# A nanobody interface on an abasic site processing protein

The surface covered by the nanobody, on an abasic site processing protein from Gammaproteobacteria, consisted of helices and loops rich in acidic side chains, with a hydrophobic patch beside them. All structures and outcomes were computed rather than measured, each effect coming from a comparison of predicted interfaces.

Target sequence: MCGRFTRDFTWQQVREFSHMLDLVVPAEDPAPAWNIAPTDPHPVIVAHGDGGLVQEMRWGLLPPWQKDTKLAFATINARLESVAEKPAFRGAWKQRRAIVPASGYYEWPVIDGKKRPHWIRLAESPVMLFGGVWETRSDGAGGSLLTYSIVTRAADPVIRPVHDRMPLILPPEVLQDWLHGDAEQAMAIAHAVPEPALVFHEVGAAVGNVRNQGAQLIEPLACPADGLFP

Starting nanobody: EVQLVESGGGLVQPGGSLTLSCAASGFTVSKYAMAWYRQAPGKKRELVAGILKLGVTKYADSVKGRFTISRDNAKNSVYLQMNSLRAEDTAVYYCAASERGGSWKESRFDYWGQGTLVTVSS

Backbone model:
Amino acid sequence: MCGRFTRDFTWQQVREFSHMLDLVVPAEDPAPAWNIAPTDPHPVIVAHGDGGLVQEMRWGLLPPWQKDTKLAFATINARLESVAEKPAFRGAWKQRRAIVPASGYYEWPVIDGKKRPHWIRLAESPVMLFGGVWETRSDGAGGSLLTYSIVTRAADPVIRPVHDRMPLILPPEVLQDWLHGDAEQAMAIAHAVPEPALVFHEVGAAVGNVRNQGAQLIEPLACPADGLFP
Amino acid sequence: EVQLVESGGGLVQPGGSLTLSCAASGFTVSKYAMAWYRQAPGKKRELVAGILKLGVTKYADSVKGRFTISRDNAKNSVYLQMNSLRAEDTAVYYCAASERGGSWKESRFDYWGQGTLVTVSS
Repeated sequence: MCGRFTRDFTWQQVREFSHMLDLVVPAEDPAPAWNIAPTDPHPVIVAHGDGGLVQEMRWGLLPPWQKDTKLAFATINARLESVAEKPAFRGAWKQRRAIVPASGYYEWPVIDGKKRPHWIRLAESPVMLFGGVWETRSDGAGGSLLTYSIVTRAADPVIRPVHDRMPLILPPEVLQDWLHGDAEQAMAIAHAVPEPALVFHEVGAAVGNVRNQGAQLIEPLACPADGLFP
Repeated sequence: EVQLVESGGGLVQPGGSLTLSCAASGFTVSKYAMAWYRQAPGKKRELVAGILKLGVTKYADSVKGRFTISRDNAKNSVYLQMNSLRAEDTAVYYCAASERGGSWKESRFDYWGQGTLVTVSS
């Protein structure tokens, strides 16, 4: 389950990586964050005109029937295998797909009986783009609450030692078609994306506490576990 | 210079088959969304089939199961295999390319060929 990720990029980097998408970005770059957790705000790219637009959203999609705004951990991720059919996600899959920009994400493989966090990123890009879905609802005060979920799939072989699931990582070539195509096309795209060139390294245990922040959280351990590197 | 050159049009009987080819120069077809459009006399130009950068295809409902779009990256070409042709398939067929993709609207397509005529007649 993708439950933690990082944001350390500029909008120029996002636009350069996503050059095929006509993307409207905020004037100011996002503040860096190295320990993004459910309920945290994050800039999310959605369809706008013939291109994309950045909107702030809360992580943890609120299903249409949920009365309150409490976090539902079951909806921080949407499994690709069922996203088109699950009541929480099927409306969003049809009409409200999203792109979630990140610099990397964490997973906690069990090594020698202990959960040991690893930071995962693209080998040759500071930016990675997760496929997502989003919802909107009234906040009860005349405004709107926007929430999103990250689409996940079965892990590629390179990630399987770390976790059996991974986020759907979109290459720049599909972004327009992902946002603007119909649901059938989006599913076909999701199954056609190539394996991303992912690398990872073990990090310190401090990231386990969501209150910890700072660039040091992604620093490699001096003595990492050898079991994930042949 | 960017060019799209269609070939393979002609006269064919109902139920027959025809293969259209679109040779591209000046760009790499695998980096573009490619499409076949057609325009019958007195009608608006309509999408027939498309193929996205990752090879995902789309077909108009009227041609599903009868037409197949394909791409040969080594020859920098796109093809439309047309089987079980009907009189209503009579039209000028155009090859088109879109760098950005995202929409099958004509306005999204940057480059167009001159067209090749297909006539389906007994």

With each chain numbered sequentially, the binder's CDR2 laid Leu52, Leu54 and Val56 around the patch formed by target Val174, Ala188, Ile189, Ala192 and Val193. In CDR3, Arg100 and Arg108 paired with target Asp22 and Asp50, respectively. Every swap was made in the binder, on the best design so far, called the template.

## CDR2 and the surroundings of target Asp177

The first mutant, Leu52→Arg with Gly101→Asn, was predicted to bind far worse. Leu52 had rested against target Asp177, Gln185 and Ile189, while Gly101 had grazed target Gln176 and Asp177. The larger side chains may have crowded this area, but no reliable pose emerged to show it.

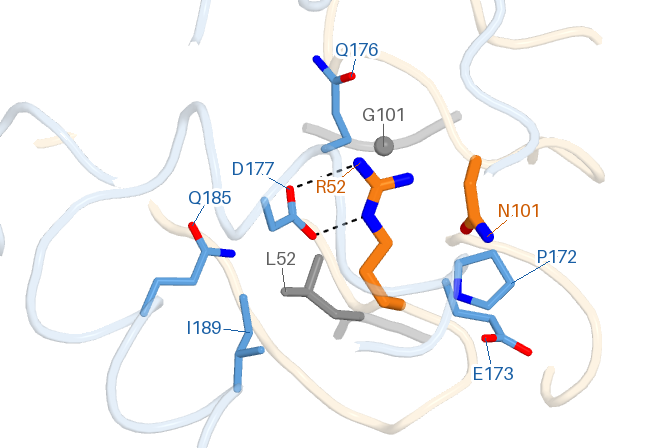
Leu52→Arg and Gly101→Asn near target Gln176, Asp177, Gln185 and Ile189, with old side chains gray, new ones orange and target residues blue. Only one of the repeated predictions is pictured each time, with dashes for its possible hydrogen bonds; some don't hold up in repeat predictions, and the text doesn't count them.

Lys31→Ser with Ser103→Thr left predicted binding essentially unchanged, and the template was kept. Position 31, in CDR1, made no lasting contact in either form, and Thr103 gained only a glancing one with target His180.

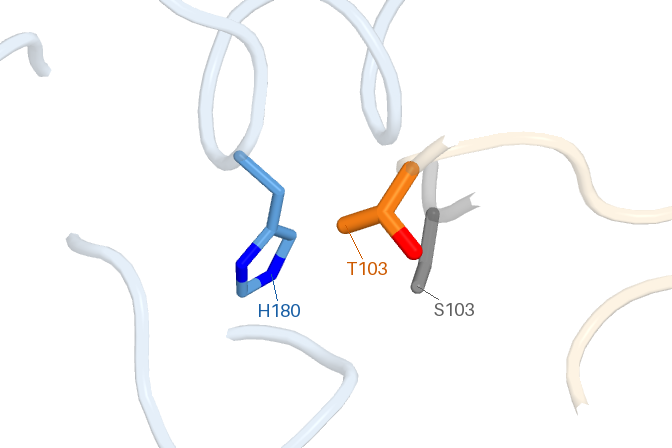
Ser103→Thr beside target His180.

Lys53→Ser with Gly102→Tyr was expected to reduce affinity sharply. Lys53 had lain against target Glu173, and the Gly102 backbone had hydrogen-bonded to target Asp177. The mutant could not be placed with confidence; perhaps a ring did not fit where glycine had approached so closely.

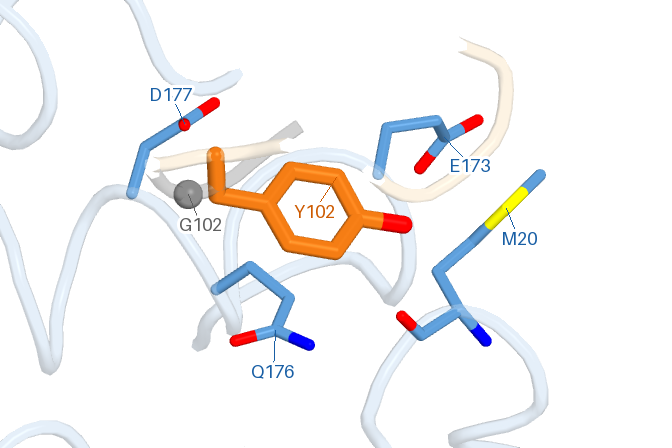
Gly102→Tyr laid onto the template's pose, near target Met20, Glu173, Gln176 and Asp177.

Leu54→Arg with Glu99→Ser was predicted to destabilize the complex severely. Leu54 had covered target Val174, Ala192, Val193 and Pro194, whereas Glu99 had hardly reached target Met20. A charge would plausibly suit the nonpolar patch poorly, although the mutant's pose remained uncertain.

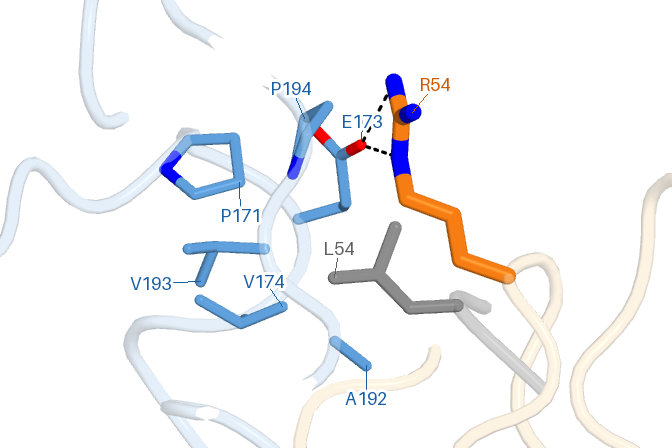
Leu54→Arg among target Val174, Ala192, Val193 and Pro194.

Leu52→Asn with Trp104→Asn was predicted to strengthen binding greatly, and this mutant became the template. Asn52 hydrogen-bonded to target Asp177, which leucine had merely leaned on. Where tryptophan had skimmed target Gln185, Asn104 hydrogen-bonded to both Asp177 and Gln185 and lay against His180. Small amides apparently suited this polar area, though neither swap was tested alone.

Elsewhere, binder Ser103 gained backbone and side-chain hydrogen bonds to target Asp177, and framework Lys64 formed a salt bridge with target Glu184. The binder gave up the links from Lys58 to target Asp182, Gly102 to target Asp177 and Arg108 to the target Asp50 backbone.

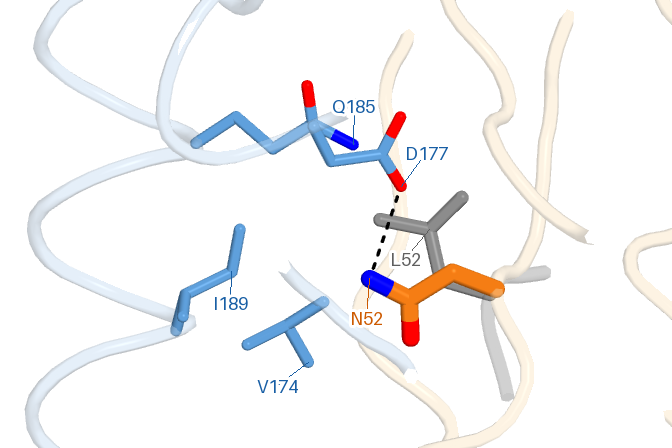
Leu52→Asn with target Val174, Asp177, Gln185 and Ile189.

With Leu54→Tyr and Arg108→Phe, the nanobody was far less likely to bind, by the model. In the new template, Leu54 touched target Val174 and Val193, while Arg108 paired with target Asp22, hydrogen-bonded to the Met20 backbone and rested on Gln176. No dependable pose was found, but phenylalanine could supply neither polar bond, and tyrosine may have been too bulky.

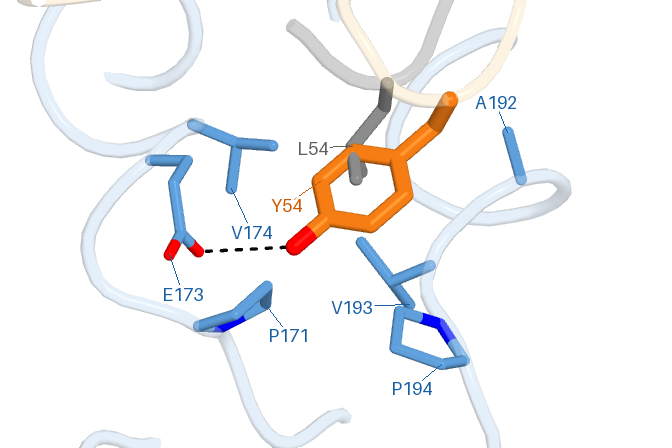
Leu54→Tyr near target Glu173, Val174, Ala192 and Val193.

## CDR3 at target His180, Asp22 and Asp50

Asn104→His with Lys105→Tyr was predicted to weaken binding. His104 only brushed the target, losing the hydrogen bonds to Asp177 and Gln185. Tyr105 retained lysine's contacts with target Asp50 and His180 and added a hydrogen bond to the Gly49 backbone, but binder Ser107 lost its bond to Asp50. The losses seemed to outweigh the gain.

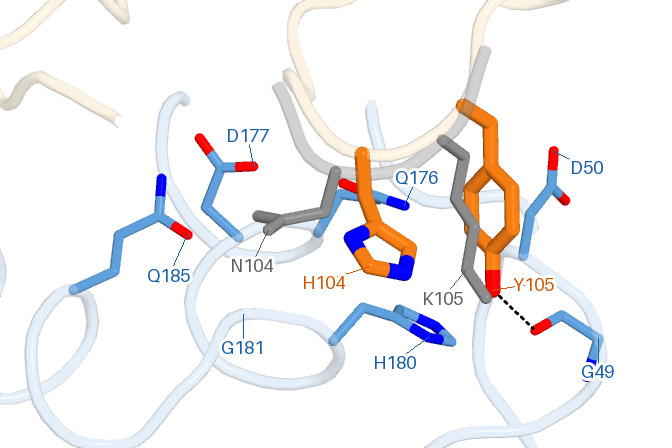
Asn104→His and Lys105→Tyr with target Gly49, Asp50, Asp177, His180 and Gln185.

Arg100→Met with Ser107→Asn was expected to reduce affinity greatly. Met100 settled against target His19 in place of arginine's salt bridge to Asp22, while Asn107 preserved the hydrogen bond to target Asp50. Binder Lys58 regained target Asp182, but Asn104 slipped off target His180. The missing charge pair was a likely contributor.

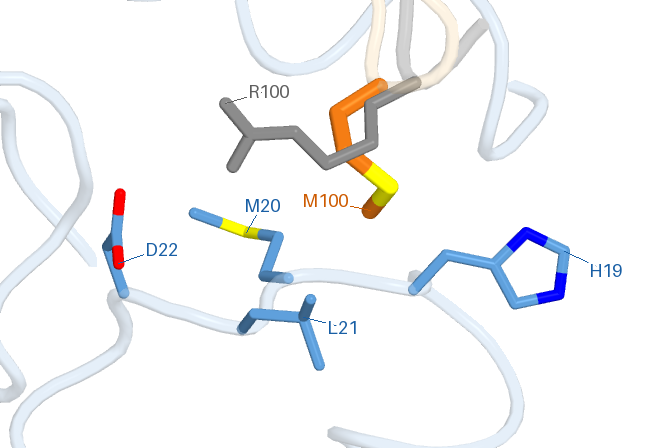
Arg100→Met beside target His19, Met20, Leu21 and Asp22.

The mutant carrying Ser107→Met and Arg108→Pro was predicted to bind much worse. Its position on the target was unresolved. The swaps removed the groups that had bonded to target Asp50, Asp22 and Met20, and proline may also have distorted CDR3.

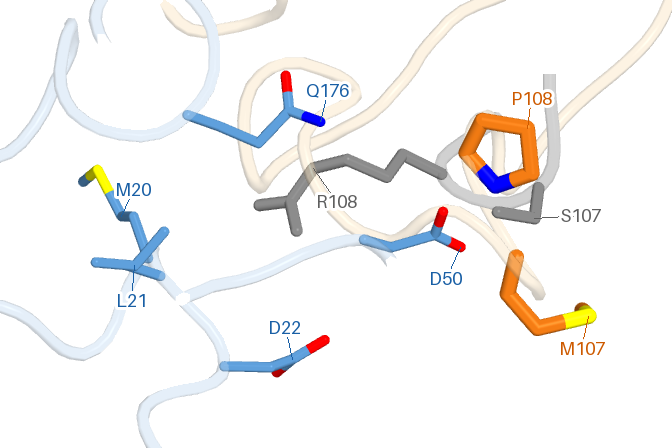
Ser107→Met and Arg108→Pro overlaid on the template's pose, near target Met20, Asp22 and Asp50.

Asn104→Leu with Lys105→Leu was predicted to destabilize the complex markedly, and gave no trustworthy pose. Leucine resembles asparagine in size but could not reproduce its hydrogen bonds to target Asp177 and Gln185. Losing lysine's positive charge beside target Asp50 may have added to the cost.

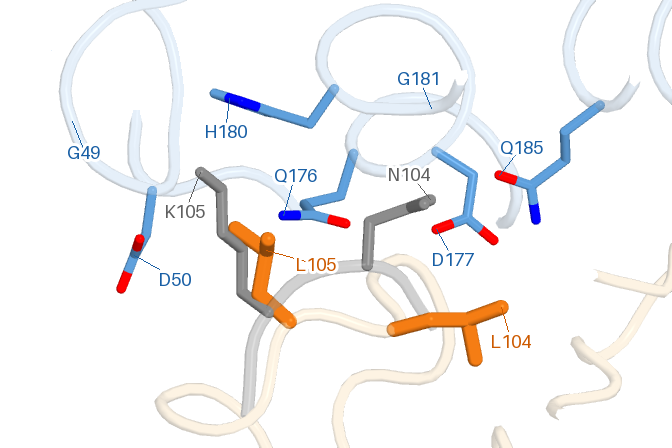
Asn104→Leu and Lys105→Leu set onto the template's pose, near target Asp50, Asp177, His180 and Gln185.

Ser103→Thr with Ser107→Arg was expected to enhance affinity, and both swaps entered the template. Thr103 kept serine's hydrogen bonds to target Asp177 and Gln185. Arg107 replaced a hydrogen bond to target Asp50 with a salt bridge and close packing, and binder Arg108 also came to rest on Asp50. The new charge pair offered a plausible explanation, although threonine's share could not be separated.

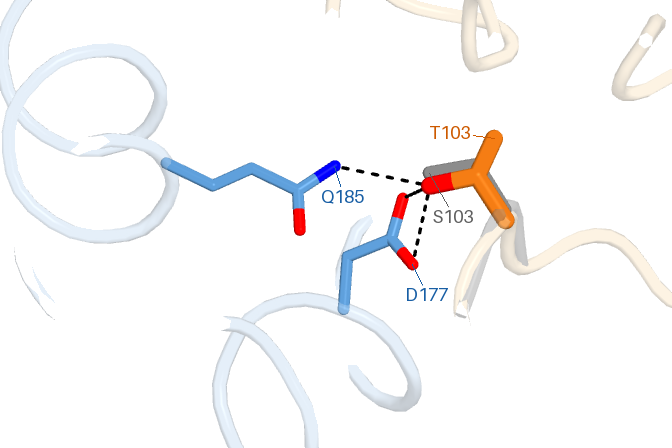
Ser103→Thr with target Asp177 and Gln185.

## Across the polar centre and its flanks

Asn52→Asp with Arg108→Glu made binding far less likely, by the model. Both new carboxylates lay close to target Asp177, where repulsion probably resulted. Position 52 lost its hydrogen bond, and position 108 its bonds to target Met20 and Asp22. Binder Arg100 also let go of Asp22, while Lys105 traded contact with target His180 for a salt bridge to Asp50.

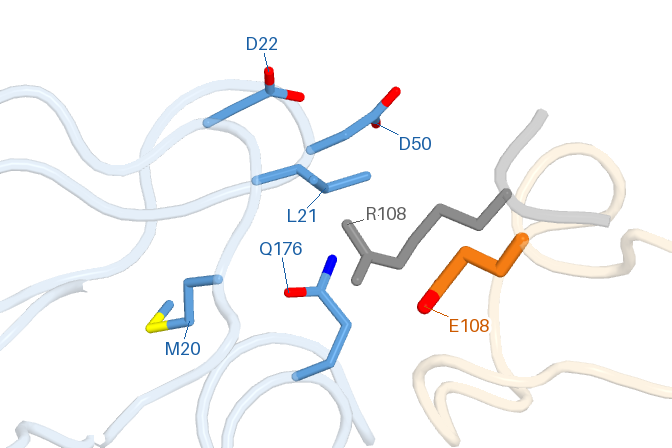
Arg108→Glu near target Met20, Asp22, Asp50 and Gln176.

Leu54→Val with Thr103→Pro was predicted to weaken binding drastically, and no clear arrangement emerged. Proline lacks both the backbone NH and the hydroxyl that threonine could offer target Asp177 and Gln185. The shorter valine may also have fallen short of target Val174, Ala192 and Val193.

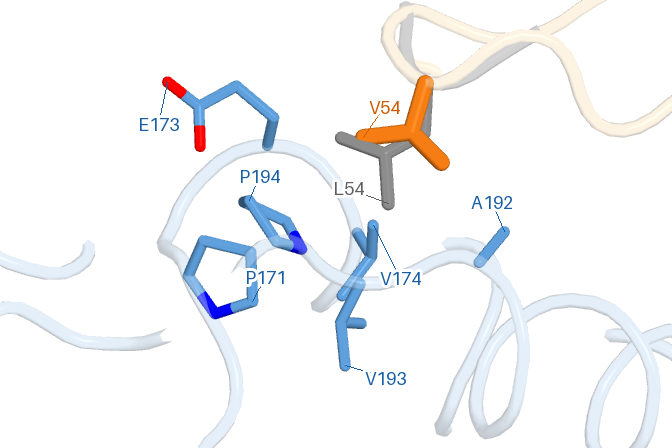
Leu54→Val facing target Val174, Ala192 and Val193.

Asn104→Trp and Arg107→Ser restored two starting residues, and the mutant was predicted to bind far worse. It lacked the amide that had bonded to target Asp177 and Gln185 and the charge that had paired with Asp50. Either loss could have mattered, but the pose was too uncertain to interpret.

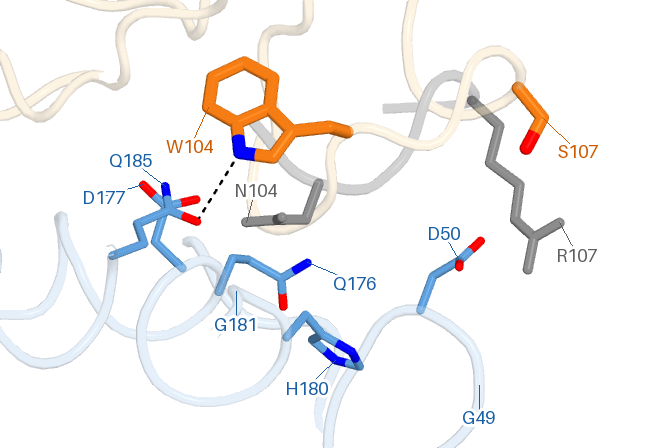
Asn104→Trp and Arg107→Ser with target Asp50, Asp177, His180 and Gln185.

Leu54→Ile with Arg107→Trp had little effect on expected affinity, so the template stood. Ile54 covered the same hydrophobic residues as leucine, and Trp107 lay against target Asp50 with a hydrogen bond instead of a salt bridge. Binder Arg108 gained a salt bridge to Asp50, possibly compensating, but left target Met20 and Gln176, and Arg100 lost its pairing with target Asp22.

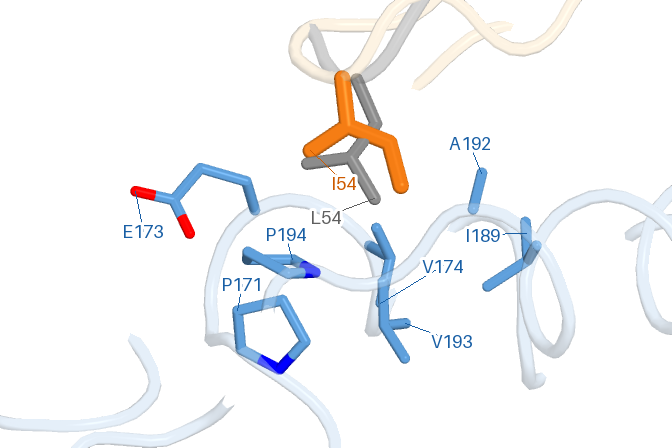
Leu54→Ile among target Val174, Ile189, Ala192 and Val193.

Thr103→Ser with Arg108→Tyr was predicted to destabilize the complex. Ser103 kept threonine's hydrogen bonds and added one from its backbone to target Gln176. Tyr108 bonded to the target Leu21 backbone and touched Leu21 and Gln176, but lost arginine's contacts with Met20, Asp22 and Asp50. New salt bridges, from binder Lys105 to target Asp50 and Arg107 to target Asp22, apparently did not make up the difference.

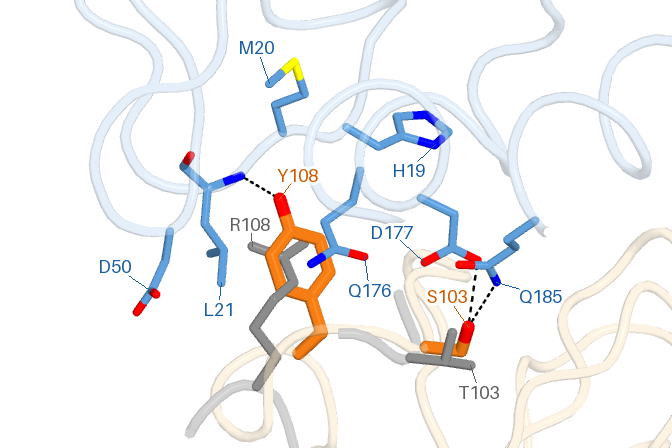
Thr103→Ser and Arg108→Tyr near target Leu21, Gln176, Asp177 and Gln185.

Thr57→Ser with Thr103→Lys was expected to reduce affinity steeply. Thr57 had scarcely met target Gln185, whereas Thr103 had hydrogen-bonded to it and to Asp177. No convincing pose was obtained; lysine, despite its complementary charge, may have been too long to replace a short hydroxyl side chain.

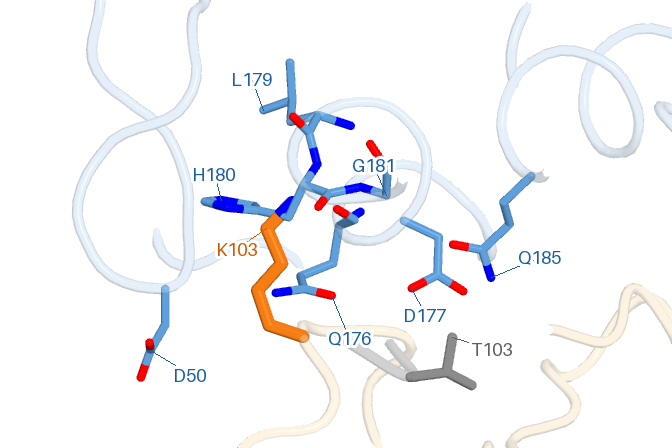
Thr103→Lys laid onto the template's pose, near target Gln176, Asp177, His180 and Gln185.

## The interface as a whole

The best design carried Leu52→Asn, Ser103→Thr, Trp104→Asn and Ser107→Arg. It was predicted to bind far better than the starting nanobody, with a confidently modelled interface.

Final nanobody: EVQLVESGGGLVQPGGSLTLSCAASGFTVSKYAMAWYRQAPGKKRELVAGINKLGVTKYADSVKGRFTISRDNAKNSVYLQMNSLRAEDTAVYYCAASERGGTNKERRFDYWGQGTLVTVSS

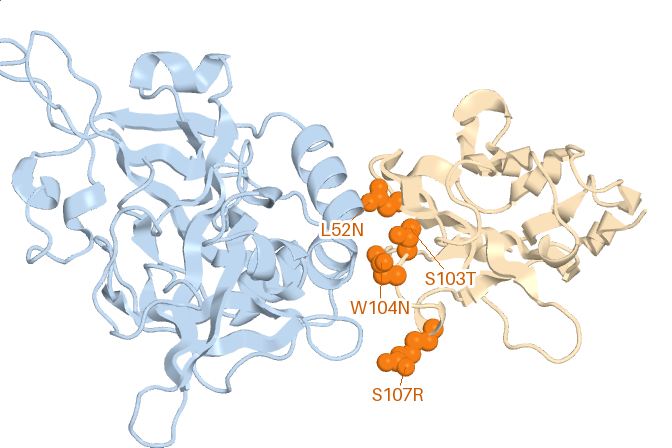
The final complex, with the target pale blue, the binder pale orange and side chains that differ from the start as orange spheres.

The predictions favored small, neutral hydrogen-bonding side chains around target Asp177 and Gln185: asparagine at binder positions 52 and 104, and threonine or serine at 103. On the hydrophobic patch they favored aliphatic residues, leucine or isoleucine at 54 alongside the unvaried Val56. Toward target Asp22 and Asp50 they favored a basic CDR3, with Arg100, Lys105, Arg107 and Arg108, although tryptophan was tolerated at 107.

Disfavored mutants put acids near target Asp177, a charge at binder position 52, arginine, tyrosine or valine at 54, proline or lysine at 103, or larger or nonpolar residues at 104. Others replaced Arg100, Arg108 or the glycines at 101 and 102. Because the swaps always came in pairs, each preference at a single position remained an inference.